Designing a minibinder against FabZ

The target is FabZ, the 3-hydroxyacyl-[acyl-carrier-protein] dehydratase of Gammaproteobacteria: MDFDKGKFLRAVKNVSFNEPFFQGHFPGKPIFPGVLILEAMAQATGILAFKSLGQLEPGELYYFAAVDNARFKRPVLPGDQLILEVEFIKERRGVARFRGVAKVDGEIACEADMMCARRRES

The starting binder has 87 residues: DFAVVNEIFRAFLKYLAILLQAPGPSEKTIRKYAREFKEYVDREIRRLKEEGDPDAEDIEEFGKEMLRSFARNLKQNFGVDIDELIN

Co-folded model of the target and the binder:
């Protein structure tokens, strides 16, 4: 896992043949579900946000305020290695925007902008 | 209740990915999944309020943010406007 504090994080996810979602879904073409790609990108974004935006004050938490501009550009298959790259873009009024991509063999499989905010628990 | 926030976010990603990976979904199909997501969010918020959960109002606002984000993606990718559904 590579990262640059406040700017960039790269993480790796290996796509396994033994995952239950391949059995009984897409029975002629096992394809890694897009929801799982977006979840992996969100997890990587959360890690970068936590390390880049500082420690939370008591009673605060980070949450995803939006996922925008999401696109899927190629399927991800069993045996692929999914490279997750997230980058901090900017912060305004307590909302941080990140750009995320998921790649296989250098090709983008999914891209999205993800916004994180902190909110005080009441 | 952090678990409910996470479940709403996961539902948001699920419905979004289904539509974005579908080859040319019809407007009827797009609106069907948008209604299903909104109904899921509304049901979770109603349950929290009935249980007296102290975070229900904050979680309701989070759900509205997810619905607005969902609406932006549908308009951008398909030209379908669901503002009346999520108001």
């Amino acid at each position: 896992m590579d990262f640059d504090k406040g700017k960039f994080l790269r993480a790796v996810k290996n796509v396994s043949f033994n995952e239950p979602f391949f059995q009984g879904h897409f029975p002629g073409k096992p394809i890694f579900p897009g929801v799982l790609i977006l979840e992996a990108m969100a997890q990587a974004t959360g890690i970068l946000a936590f390390k880049s935006l500082g420690q939370l004050e008591p009673g605060e938490l980070y949450y995803f305020a939006a996922v925008d501009n999401a696109r899927f550009k190629r399927p991800v298959l069993p045996g692929d290695q999914l490279i997750l790259e997230v980058e901090f873009i900017k912060e305004r009024r307590g909302v941080a925007r990140f750009r995320g991509v998921a790649k296989v063999d250098g090709e983008i499989a999914c891209e999205a902008d993800m916004m994180c905010a902190r909110r005080r628990e009441s | 209740d952090f678990a409910v926030v996470n479940e709403i976010f996961r539902a948001f990603l699920k419905y979004l990915a289904i539509l974005l990976q579908a080859p040319g979904p019809s407007e009827k199909t797009i609106r069907k999944y948008a209604r299903e997501f909104k109904e899921y969010v509304d049901r979770e918020i109603r349950r929290l309020k009935e249980e007296g959960d102290p975070d229900a109002e904050d979680i309701e606002e989070f759900g509205k943010e997810m619905l607005r984000s969902f609406a932006r993606n549908l308009k951008q990718n398909f030209g379908v406007d669901i503002d009346e559904l999520i108001n």

The site combines a target helix bearing Val35, Leu38, Glu39 and Ala42 with a strand running through Phe64, Val67 and Asp68 into a loop at Phe72. The binder meets it with helix 1, largely through nonpolar side chains, and helix 3, through a mix of packing and polar bonds. All structures and outcomes here are computed predictions, and none is a laboratory measurement. Each variant is compared with the parent sequence, the best design up to that point.

Variant 1. L20G with N73F ranks lower. Glycine gives up leucine's packing against target Ala70 and Phe72. Phenylalanine rests on Ala70 but cannot make asparagine's hydrogen bonds to the target backbone at Val67, Asn69 and Ala70. Either loss could matter.

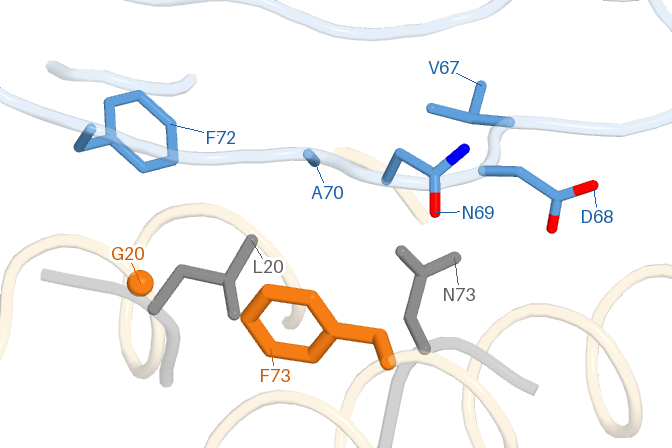
L20G and N73F near target Val67, Asn69, Ala70 and Phe72, with old side chains gray, new ones orange and target residues blue. Only one of the repeated predictions is pictured each time, with dashes for its possible hydrogen bonds; some don't hold up in repeat predictions, and the text doesn't count them.

Variant 2. K14F and A17W together rank far lower, and the binder has no reliable placement. In the parent sequence, Lys14 only grazes target Val35, while Ala17 nestles against target Gly34, Val35 and Phe72. A space that suits a methyl group probably cannot take tryptophan.

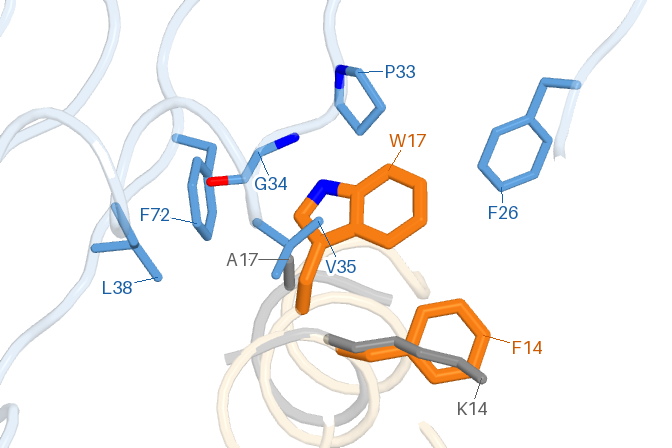
K14F and A17W by target Gly34, Val35 and Phe72.

Variant 3. With F9A and L16S, the design ranks far lower, and its position becomes uncertain. The binder's Phe9 covers target Ala42, Phe64 and Val67, a nonpolar patch that alanine is presumably too small to fill. Serine also makes position 16 polar, where leucine brushed target Ala70.

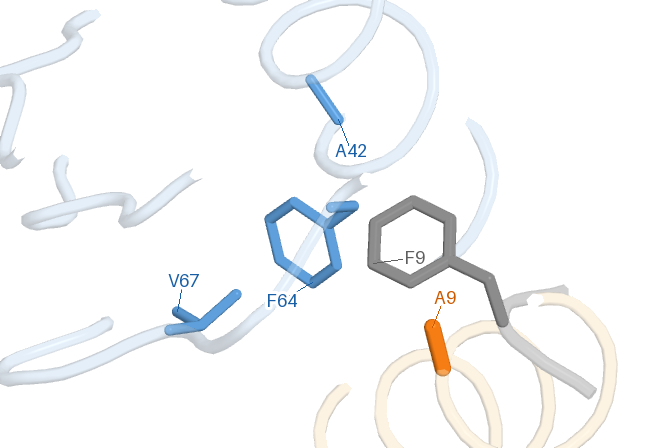
F9A by target Ala42, Phe64 and Val67.

Variant 4. L13R plus E65D ranks far lower. Arginine lies against target Leu38 and Glu39, as leucine did, and the shorter aspartate loses only a faint touch on target Tyr63. These contacts hardly explain the drop, though burying a charge at position 13 may be costly.

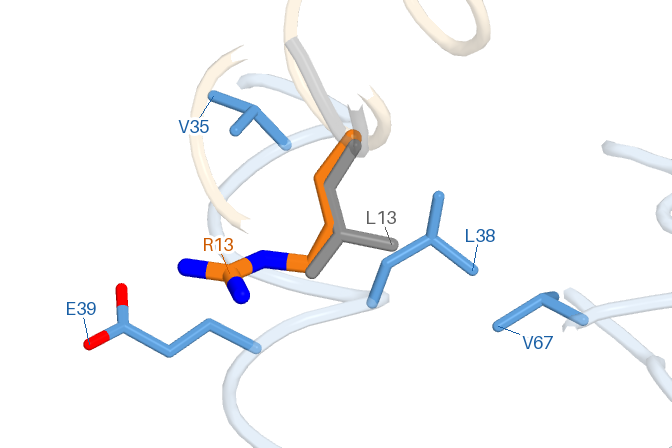
L13R by target Leu38 and Glu39.

Variant 5. The pair L16A and D55E ranks far lower. Glutamate turns a marginal contact with target Ser122 into a hydrogen bond, while alanine loses leucine's light touch on target Ala70. The contacts leave this unexplained; perhaps Leu16 supports the binder's own fold.

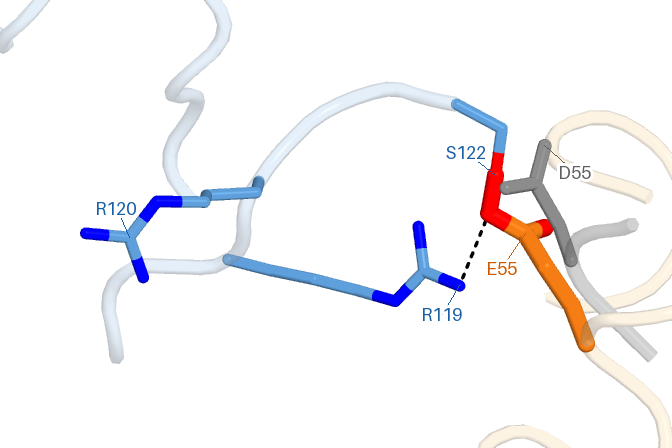
D55E by target Arg119 and Ser122.

Variant 6. F2R with R10H ranks higher. Phenylalanine packed against target Leu61, whereas arginine just reaches Leu61 and Glu121. At binder position 10, a salt bridge to target Glu39 becomes a hydrogen bond. The contacts offer no obvious reason for the gain, although a positive charge near Glu121 may help. Both replacements enter the parent sequence.

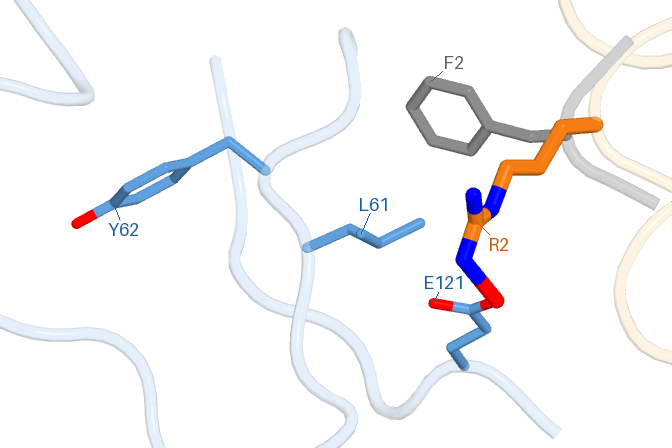
F2R by target Leu61 and Glu121.

Variant 7. Combining M66W and S69W gives a design that ranks far lower. Both tryptophans find contacts, the first with target Phe64 and Ala65, the second with Ala66, Asp68 and Met115. But serine's hydrogen bonds to target Val67 and Asp68 vanish, and the binder's Asn73 loses its bonds to target Asn69 and Ala70. The bulky rings may push helix 3 out of position.

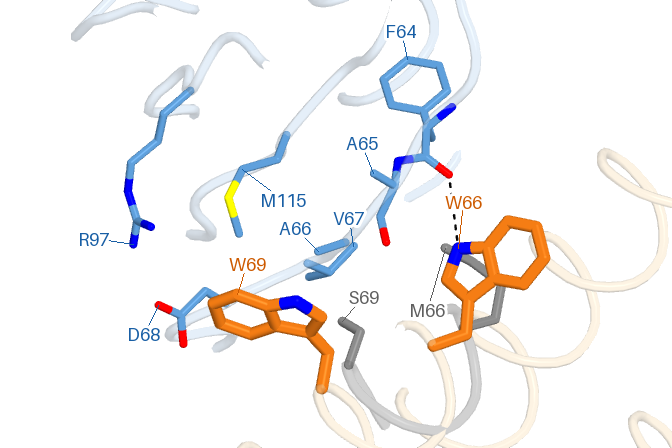
M66W and S69W by target Ala65, Val67, Asp68 and Met115.

Variant 8. M66A with Q76G ranks far lower. Methionine's packing on target Ala65 disappears, as does glutamine's hydrogen bond to target Asn69. Neither small replacement holds a contact, and glycine may also loosen the helix.

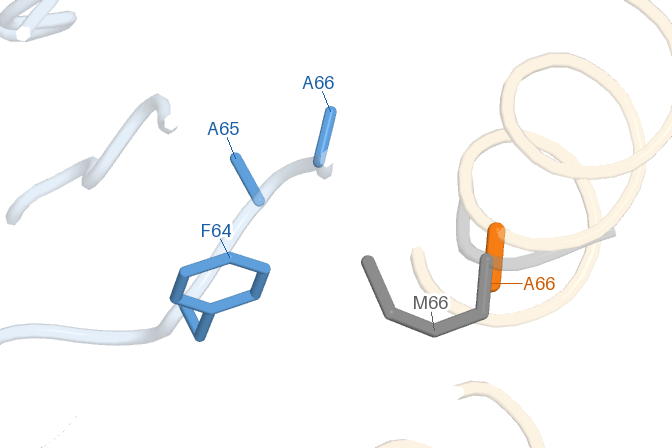
M66A by target Phe64, Ala65 and Ala66.

Variant 9. D55E with Q76D ranks about the same, so neither is kept. Glutamate now sits near the like charge of target Glu121, and aspartate gives up the hydrogen bond to target Asn69. That bond appears dispensable. The tolerance of D55E here also casts suspicion on L16A in variant 5, though the parent sequence differs.

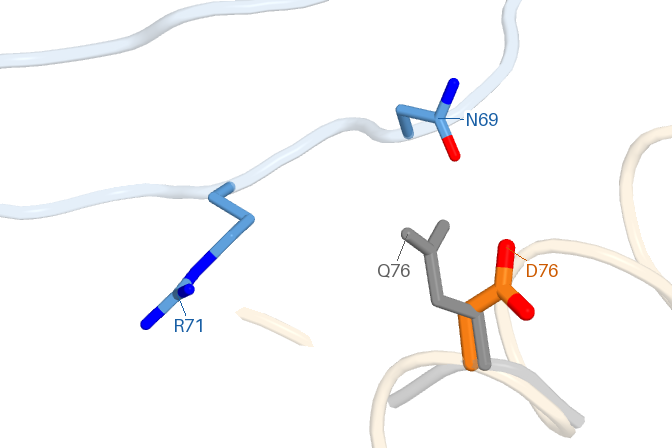
Q76D by target Asn69 and Arg71.

Variant 10. P54I and N73Q rank far lower as a pair. Binder position 54 has no lasting target contact either way. Glutamine, one carbon longer than asparagine, lies against target Asp68 and makes none of the former backbone hydrogen bonds. Exact reach seems important, though removing the loop proline could affect the fold.

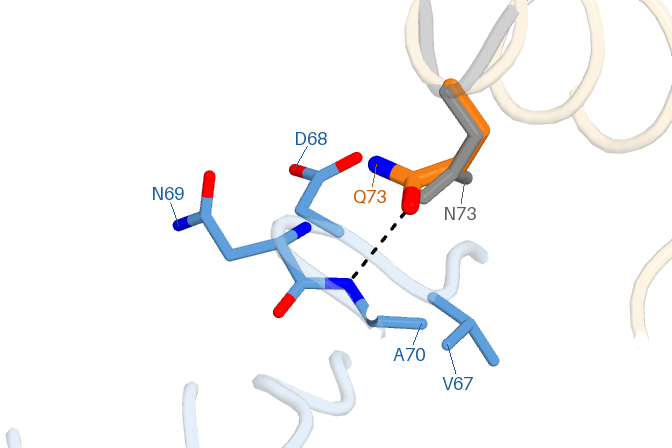
N73Q by target Val67, Asp68, Asn69 and Ala70.

Variant 11. Carrying D58E and R72Y, the binder ranks far lower. Glutamate fails to keep aspartate's salt bridge to target Arg119, and tyrosine packs on target Asp68 without arginine's complementary charge. The binder's Ser69 and Asn73 also shed hydrogen bonds, suggesting a wider disturbance along helix 3.

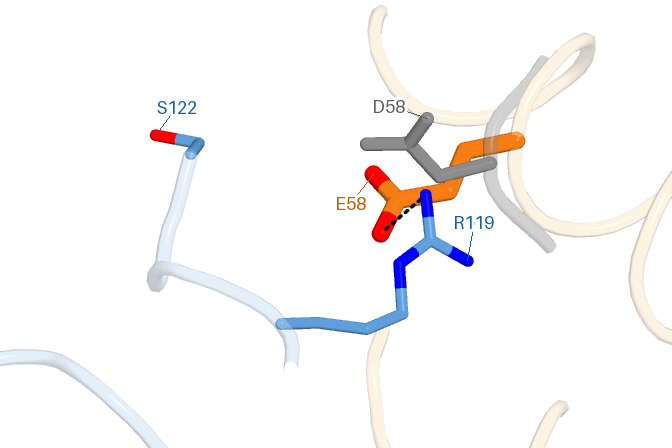
D58E by target Arg119 and Ser122.

Variant 12. D1S with F62L ranks higher. Binder position 1 stays clear of the target. In the parent sequence Phe62 merely skims target Phe64, but leucine settles against target Tyr63 and Arg119. The binder's Arg2, Phe12 and Leu16 also gain packing, although Asn73 loses its bond to target Asn69. The smaller side chain may let both helices seat better, but its effect cannot be separated from D1S. Both are carried forward.

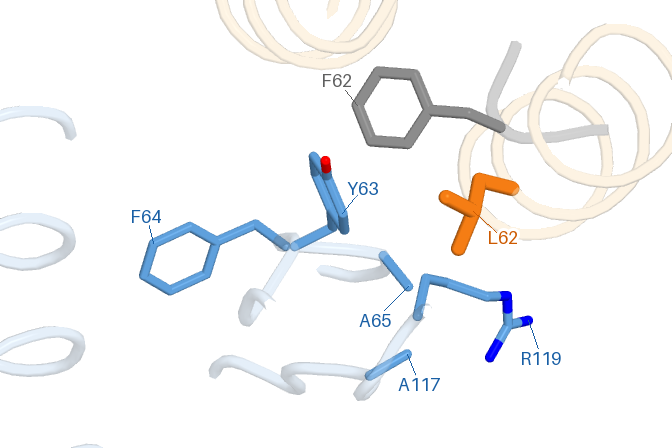
F62L by target Tyr63, Phe64 and Arg119.

Variant 13. S69I plus Q76Y ranks far lower. Isoleucine packs against target Ala66 and Met115 but lacks the hydroxyl that bonded to Val67 and Asp68, and tyrosine loses touch with target Asn69. Since the Asn69 contact seemed dispensable earlier, losing serine is the likelier cause.

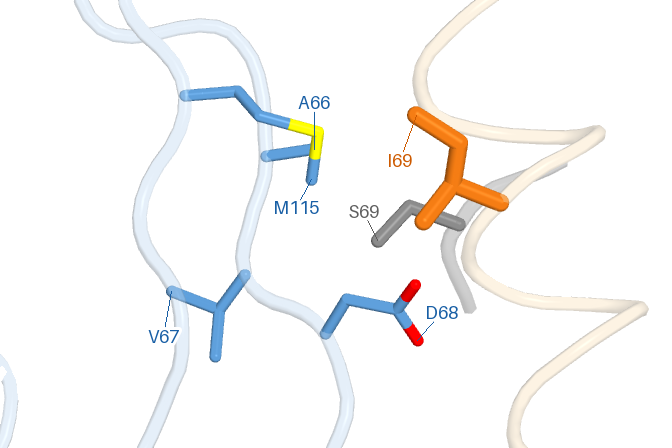
S69I by target Ala66, Val67, Asp68 and Met115.

Variant 14. H10R with L85I ranks about level, leaving the parent sequence unchanged. The restored arginine only grazes target Glu39, to which histidine hydrogen-bonded, and binder position 85 makes no steady contact. This hints that F2R mattered more than R10H in variant 6.

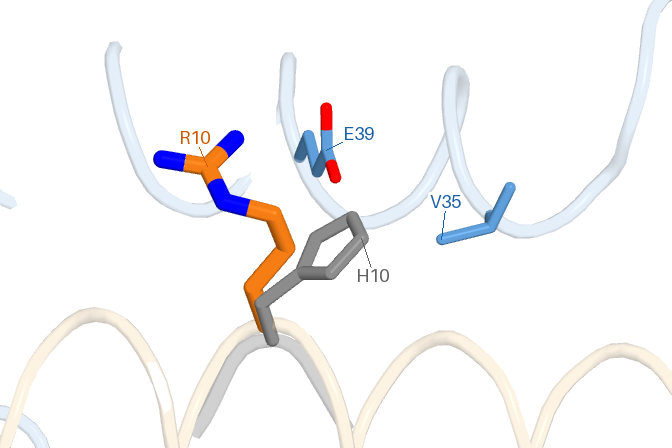
H10R by target Val35 and Glu39.

Variant 15. A17L and N77M produce a variant that ranks far lower and has no dependable docked position. The binder's Asn77 had little contact beyond a brush with target Ala70. As with tryptophan, crowding at position 17 against target Gly34, Val35 and Phe72 is a plausible cause.

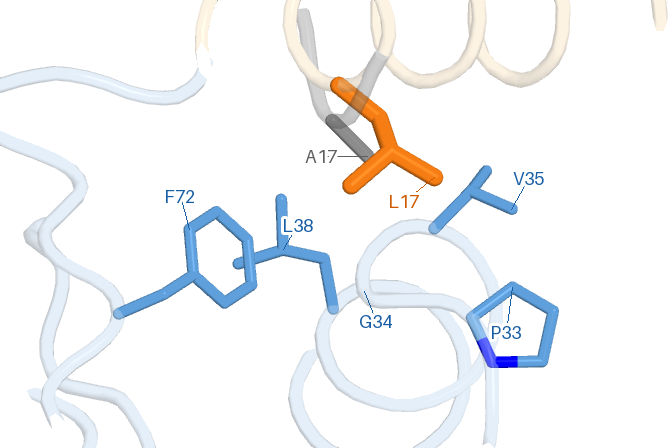
A17L by target Gly34, Val35 and Phe72.

Variant 16. For Q21E with Q76E, the ranking is essentially unchanged, and neither is adopted. Glutamate at position 21 keeps glutamine's packing on target Phe72 and a hydrogen bond to the Gly34 backbone. At position 76, contact with target Asn69 is again lost without apparent cost.

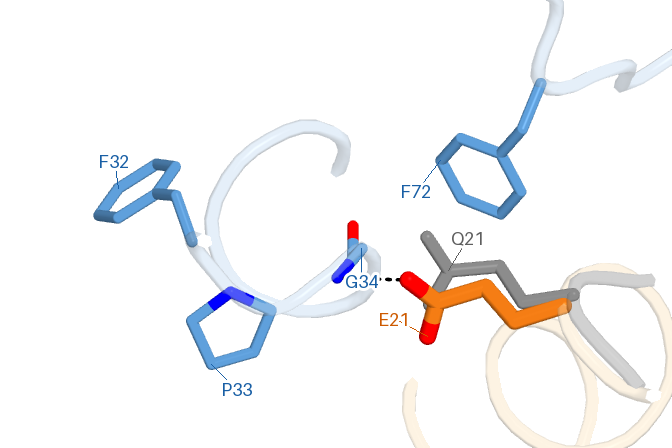
Q21E by target Gly34 and Phe72.

Variant 17. F9Q with L20K ranks far lower, with no trustworthy arrangement of the complex. The binder's Phe9 covered target Ala42, Phe64 and Val67, and Leu20 covered Ala70 and Phe72. A polar amide and a charged amine are probably poor partners for these greasy surfaces.

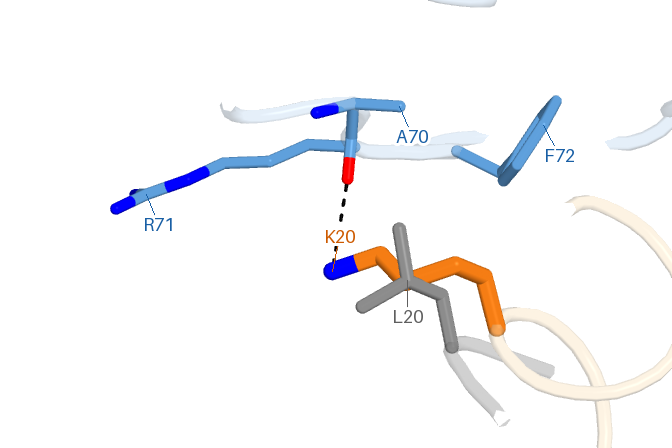
L20K by target Ala70 and Phe72.

The best design is variant 12, which carries D1S, F2R, R10H and F62L and ranks far higher than the start, with a confidently predicted interface: SRAVVNEIFHAFLKYLAILLQAPGPSEKTIRKYAREFKEYVDREIRRLKEEGDPDAEDIEELGKEMLRSFARNLKQNFGVDIDELIN

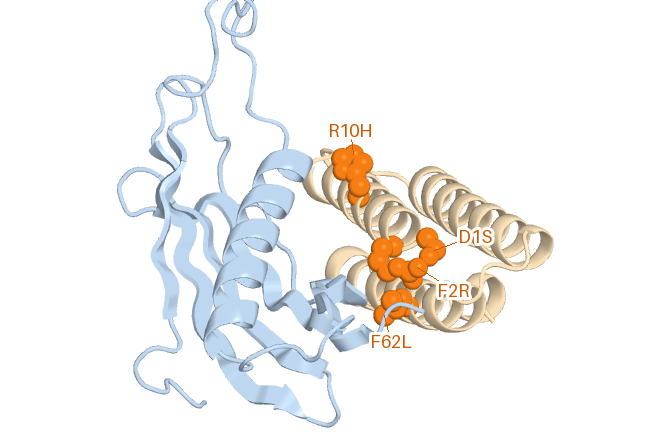
The final complex, with the target pale blue, the binder pale orange and side chains that differ from the start as orange spheres.

So what does this target want? Because replacements came in pairs, the lessons for single positions are inferences. On binder helix 1, the predictions favor a large nonpolar residue such as Phe9 over target Phe64 and Val67, leucines at 13, 16 and 20, and a tiny Ala17 against target Gly34 and Val35. The preferred design also has Arg2 near target Glu121.

On binder helix 3, they favor Leu62 against target Tyr63 and Arg119, and Met66 against target Ala65. The short, polar Ser69 and Asn73 bond to the target's backbone, while Arg72 and Asp58 face the opposite charges of target Asp68 and Arg119. Binder position 10 appears to accept histidine or arginine, and 21 and 76 tolerate an acid.

The predictions argue against adding bulk at binder positions 17, 69 and 73, shrinking or charging the nonpolar residues of helix 1's central stretch, and trading helix 3's hydrogen bonds to the target backbone for extra packing.